# Side-chain substitutions in a minibinder against a DUF721 domain-containing protein

The starting design is a 91-residue minibinder that lays its β-sheet against a helix of a bacterial DUF721 domain-containing protein, with one loop running alongside a target strand. All structures and outcomes described here are computed predictions, plausible but not verified by experiment.

Target sequence: MRRMTPAKRYSRRRLERFVAEIVSLAKDLCPEAEIRVKIPGYEELDAWVEVVVADEMVEEVSDRLHERTSQIFDEENYWIGVHVVERSLRQKPKEQSE

Starting design: QRNRSYYFRLRRPDGRSVAIQVLVTDEGRVFIALYPEKSSAADLADEVLDRLSQRLQRQPDVKVRDGRARFRLNADEALALVEEVIDELRQ

The binder's Asn3, Ser5, Tyr7, Arg9 and Arg11 follow the target helix from Asp74 back to Glu59. Its Leu23, Thr25 and Phe31 cover a patch formed by target Phe73 and Trp79. Binder Tyr35 and Pro36 meet target His83, while binder Arg68 and Arg70 reach the target loop bearing Tyr42 and Glu44. Each variant is made from, and compared with, the best design so far.

## Tyr35Ile

Tyr35Ile, in the binder's third strand, is predicted to bind far worse and is discarded. Tyrosine rests against target Trp48, His66, Val82 and His83, whereas isoleucine reaches only the histidines. Neighbouring binder Pro36 also loses its backbone hydrogen bond to target His83, suggesting that the shorter, branched side chain seats this whole segment poorly.

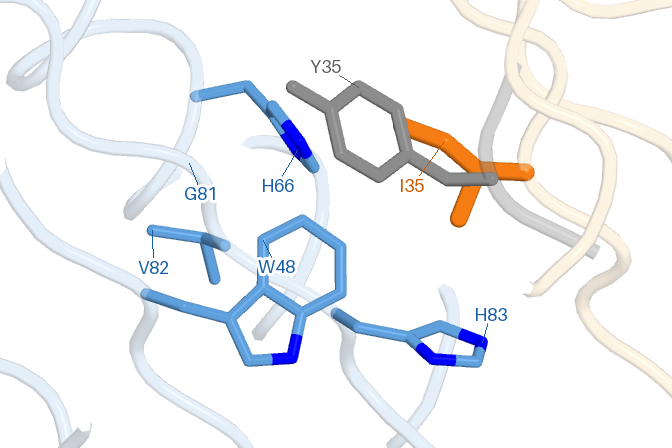
Tyr35Ile, with the old side chain in gray, the new one in orange and target residues including Trp48, His66, Val82 and His83 in blue. Here and below, any dashes link polar atoms that lie close in one sampled model; the description keeps to bonds found in a majority of the models.

## Asn3Glu

Asn3Glu, in the N-terminal loop, is predicted to destabilize the complex greatly and is dropped. Asparagine hydrogen-bonds to target Asn77 and the backbone of Phe73. Glutamate touches both but forms neither bond, probably because its carboxylate cannot donate hydrogen bonds as an amide does.

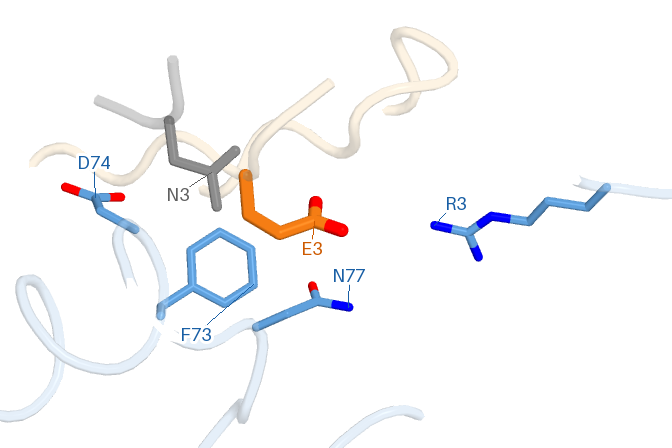
Asn3Glu beside target Arg3, Phe73, Asp74 and Asn77.

## Arg4Lys/Arg65Met

Arg4Lys/Arg65Met leaves predicted binding about the same and is not retained. Either side chain at position 4, in the first strand, only grazes target Phe73 and Asp74, and loop position 65 has no lasting partner. Binder Arg68 leaves target Tyr42 at no evident cost.

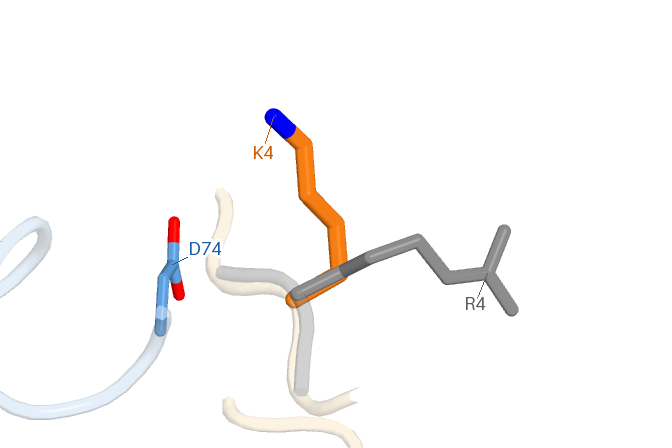
Arg4Lys near target Asp74.

## Asn3His

Asn3His is a poorer predicted binder, so the starting design stands. Histidine lies against target Phe73, Asp74 and Asn77 without reproducing asparagine's hydrogen bonds. Taken with the glutamate result, this suggests that the site rewards precisely placed polar groups more than simple contact.

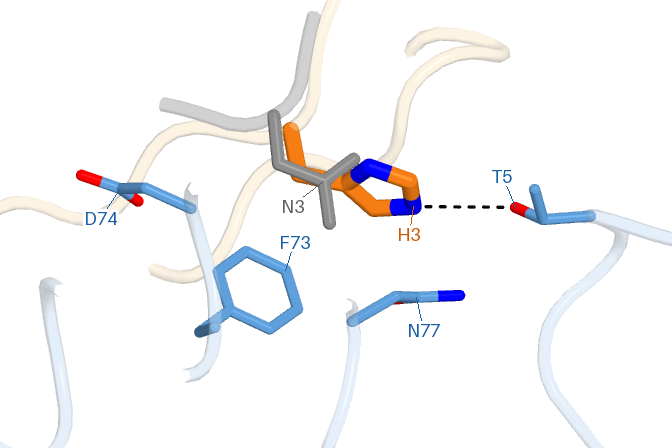
Asn3His with target Thr5, Phe73, Asp74 and Asn77.

## Pro36Gly

Pro36Gly, in the loop after the third strand, is predicted to bind better and becomes the best design so far. Glycine gives up proline's packing against target His83 but keeps the backbone hydrogen bond. Binder Glu37 now pairs backbone to backbone with target Glu86 and no longer sits near the like charge of target Glu59. New hydrogen bonds also join binder Ser17 to target Glu59 and binder Lys38 to the backbone of target Asp55. Removing the proline ring plausibly lets the loop settle along the target strand.

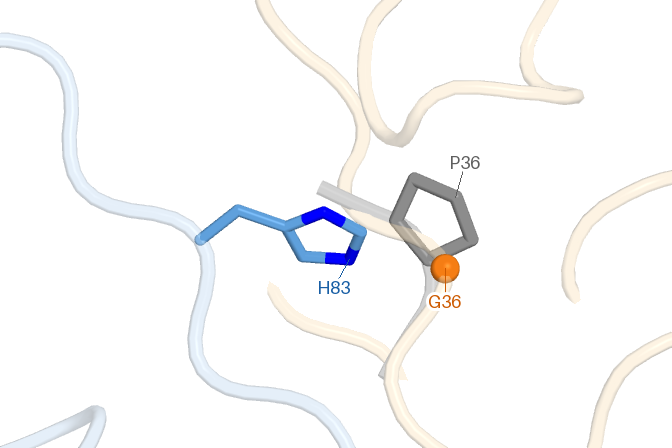
Pro36Gly next to target His83.

## Glu27Arg/Phe31Tyr

Glu27Arg/Phe31Tyr performs about equally in silico and is set aside. Loop position 27 loses its salt bridge to target Arg3, while tyrosine in the third strand covers target Glu44 and Trp79 as phenylalanine does. The bridge appears dispensable, unless the two substitutions offset each other.

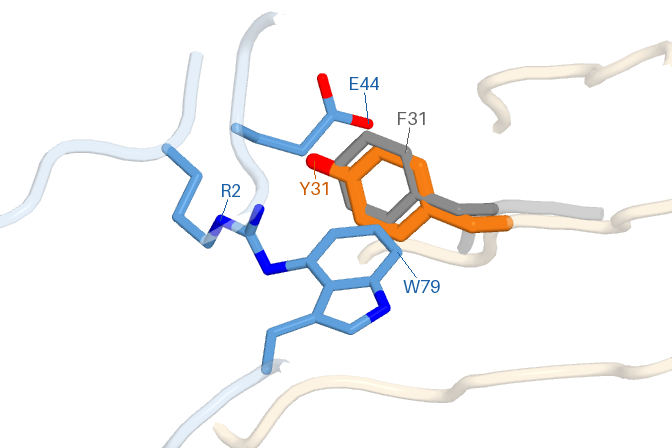
Phe31Tyr with target Arg2, Glu44 and Trp79.

## Asp26Lys/Arg68Phe

Asp26Lys/Arg68Phe is predicted to strengthen binding, and both substitutions are carried forward. In the fifth strand, Arg68 at this stage contacts target Trp48, whereas phenylalanine engages Tyr42 as well. Loop position 26 goes from no stable contact to brushing target Asn77. An uncharged side chain may suit the aromatic surroundings of position 68, but neither substitution is tested alone.

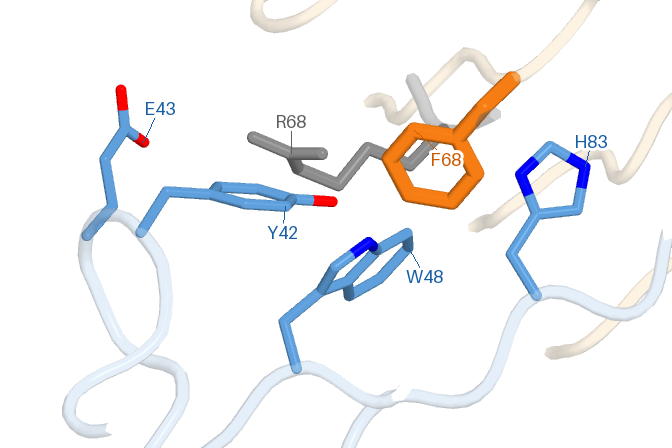
Arg68Phe among target Tyr42, Glu43, Trp48 and His83.

## Tyr7Arg/Ala33Val

Tyr7Arg/Ala33Val underperforms in silico and is rejected. In the first strand, tyrosine hydrogen-bonds to target Ser62 and Asp63 and leans on Asp63 and His66. Arginine keeps these partners, now meeting Asp63 through a salt bridge. Position 33, in the third strand, makes no consistent contact either way. Binder Arg72 loses its salt bridge to target Glu43, but the cause of the decline remains uncertain.

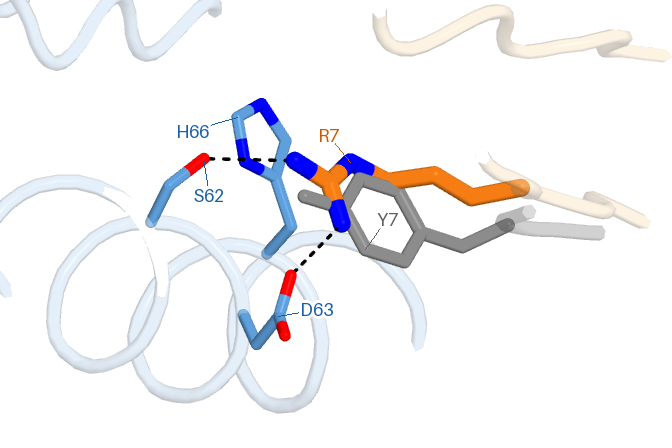
Tyr7Arg facing target Ser62, Asp63 and His66.

## Leu23Phe/Arg65Gly

Leu23Phe/Arg65Gly is predicted to weaken binding and is not kept. Phenylalanine in the second strand meets target Phe73 and Trp79 as leucine does, and position 65 still lacks a regular partner. The binder nevertheless shifts, and its Lys38 loses packing against target Asp55 and Val58, as does its Asp66 against target Arg90.

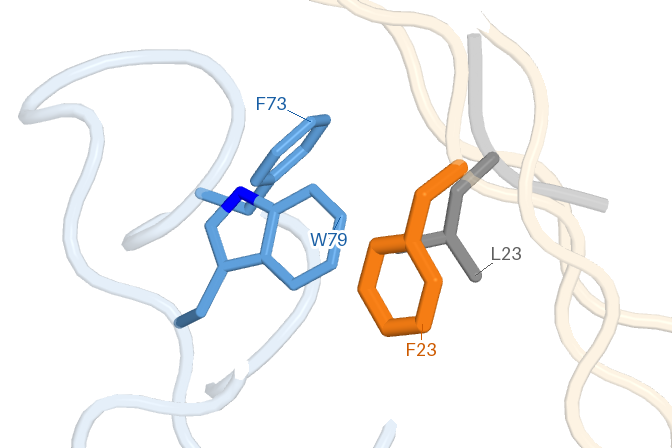
Leu23Phe against target Phe73 and Trp79.

## Leu23Phe

Leu23Phe alone makes little difference to predicted binding, so leucine stays. The ring again sits on target Phe73 and Trp79. This implicates Arg65Gly, alone or in combination, in the preceding decline. Since methionine at 65 appears tolerated, glycine may act by loosening the binder loop.

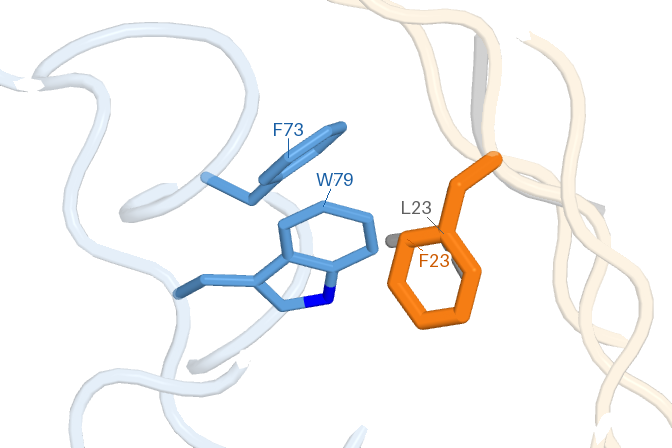
Leu23Phe with target Phe73 and Trp79.

## Gln1Ser/Tyr7Arg

Gln1Ser/Tyr7Arg is predicted to bind worse and is discarded. Neither terminal residue engages the target, while Arg7 bridges to target Asp63 and hydrogen-bonds to Ser62 and His66. A repeated decline with a different accompanying substitution casts suspicion on Tyr7Arg. Tyrosine's rigid ring may fit this helix better than a flexible charged chain.

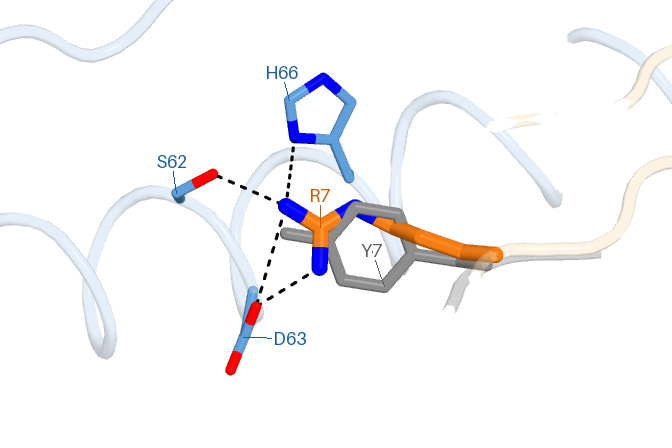
Tyr7Arg beside target Ser62, Asp63 and His66.

## Thr25Trp/Phe31Lys

Thr25Trp/Phe31Lys gives a poorer predicted binder and is dropped. In the second strand, tryptophan covers target Phe73 and Trp79, where threonine only skims Phe73. Lysine keeps phenylalanine's contact with target Trp79 and forms a salt bridge with Glu44. Losses elsewhere may outweigh these gains, as binder Tyr35 parts from target His83 and binder Asp66 from target Arg90.

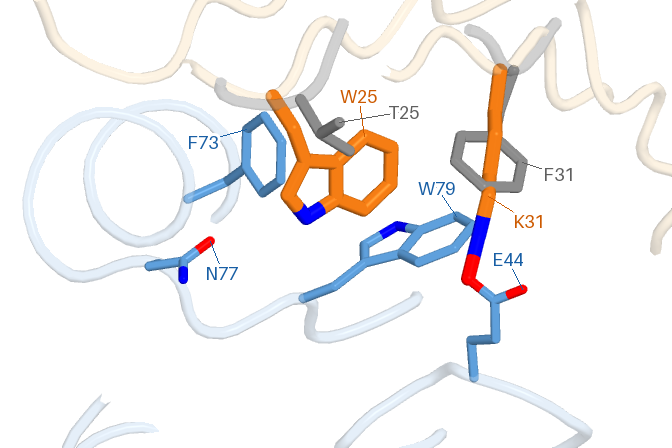
Thr25Trp and Phe31Lys with target Glu44, Phe73, Asn77 and Trp79.

## Ala19Pro/Arg58Glu

Ala19Pro/Arg58Glu is predicted to destabilize the complex and is rejected. Neither original residue holds the target, and of the replacements only proline approaches it, at target Ser62. The binder moves, breaking the hydrogen bonds from its Gly36 to target His83 and its Glu37 to target Ser62. Proline lacks a backbone NH and may distort the second strand, although the charge reversal at loop position 58 could contribute.

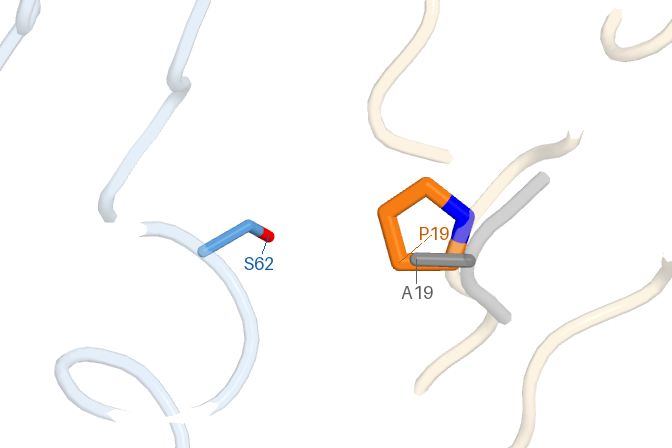
Ala19Pro near target Ser62.

## Arg4Met

With Arg4Met, predicted binding is essentially unchanged, and arginine is retained. Methionine, like arginine and lysine, makes only glancing contact with target Phe73 and Asp74, so charge here seems unimportant.

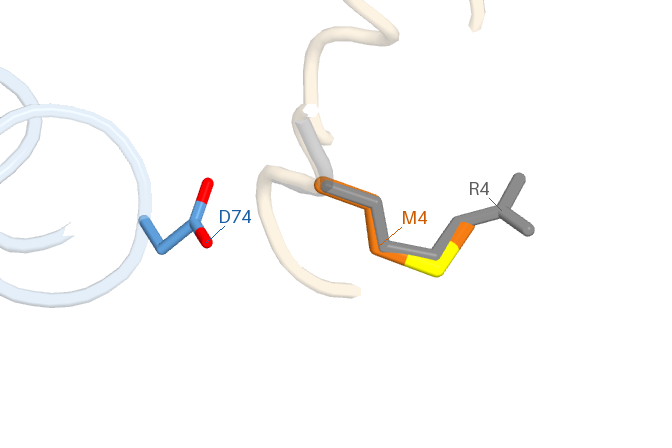
Arg4Met beside target Asp74.

## Phe31Leu/Phe68Gln

Phe31Leu/Phe68Gln roughly matches the best design so far in silico and is not adopted. Leucine scarcely reaches target Glu44 and Trp79, and glutamine keeps target Trp48 but loses Tyr42. New contacts from binder Thr25 to target Trp79 and binder Ser5 to target Ser70 may compensate. Neither phenylalanine appears essential.

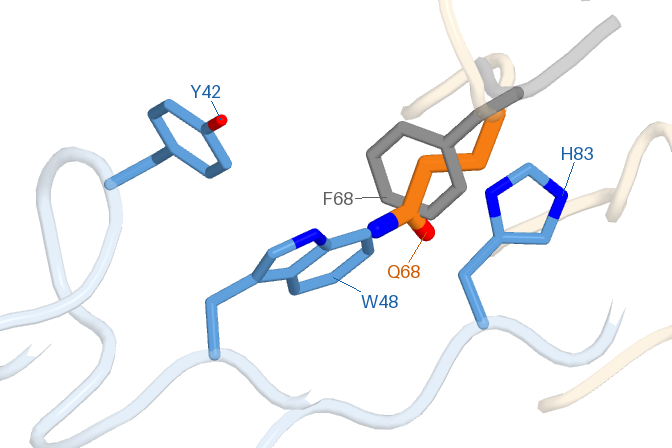
Phe68Gln with target Tyr42, Trp48 and His83.

## Tyr7Arg/Phe31Glu

Tyr7Arg/Phe31Glu is predicted to weaken binding severely and is discarded. Arginine again engages target Ser62, Asp63 and His66. Glutamate still touches target Trp79 but places a negative charge beside target Glu44. That repulsion plausibly explains why this variant fares worse than the others containing Tyr7Arg.

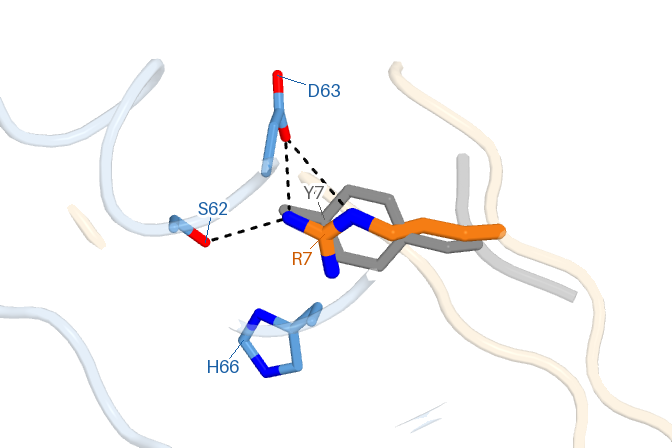
Tyr7Arg alongside target Ser62, Asp63 and His66.

## Gly36Glu/Lys38Leu

Gly36Glu/Lys38Leu is predicted to bind about as well and is not carried forward. Glutamate preserves the backbone hydrogen bond to target His83. Leucine loses lysine's hydrogen bond to target Asp55 but still nestles against Asp55, Val58 and Glu86. The earlier gain at position 36 therefore probably reflects the removal of proline more than a need for glycine.

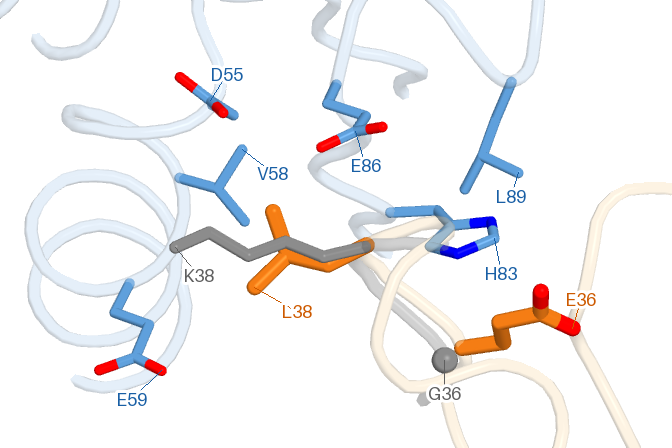
Gly36Glu and Lys38Leu with target Asp55, Val58, Glu59, His83, Glu86 and Leu89.

## Asp26Lys/Pro36Gly/Arg68Phe and the preferences of the target

The best design overall carries Asp26Lys/Pro36Gly/Arg68Phe. It is predicted to bind better than the starting design, and its interface is modelled with confidence.

Final design: QRNRSYYFRLRRPDGRSVAIQVLVTKEGRVFIALYGEKSSAADLADEVLDRLSQRLQRQPDVKVRDGFARFRLNADEALALVEEVIDELRQ

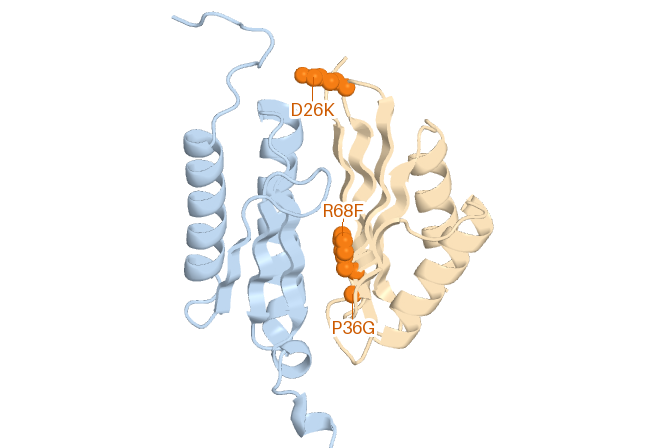
The final complex, with the target in pale blue, the binder in pale orange and side chains that differ from the start as orange spheres.

Along the target helix, the predictions favor asparagine at binder position 3, bonding to target Phe73 and Asn77, tyrosine at 35, against target His66 and His83, and probably tyrosine at 7. They also favor a residue other than proline at 36, which lets the binder loop make backbone bonds to target His83 and Glu86. Binder arginines 9, 11, 70 and 72 complement target Asp63, Glu59, Glu43 and Glu44, although no variant tests them.

Near the target's aromatic residues, uncharged side chains fare best in the models: leucine or phenylalanine at binder position 23, phenylalanine, tyrosine or leucine at 31, and phenylalanine or glutamine at 68. Position 4 is permissive. On the less direct evidence of paired substitutions, the predictions disfavor charge at 31, especially negative charge, as well as arginine at 7, proline at 19 and glycine at 65.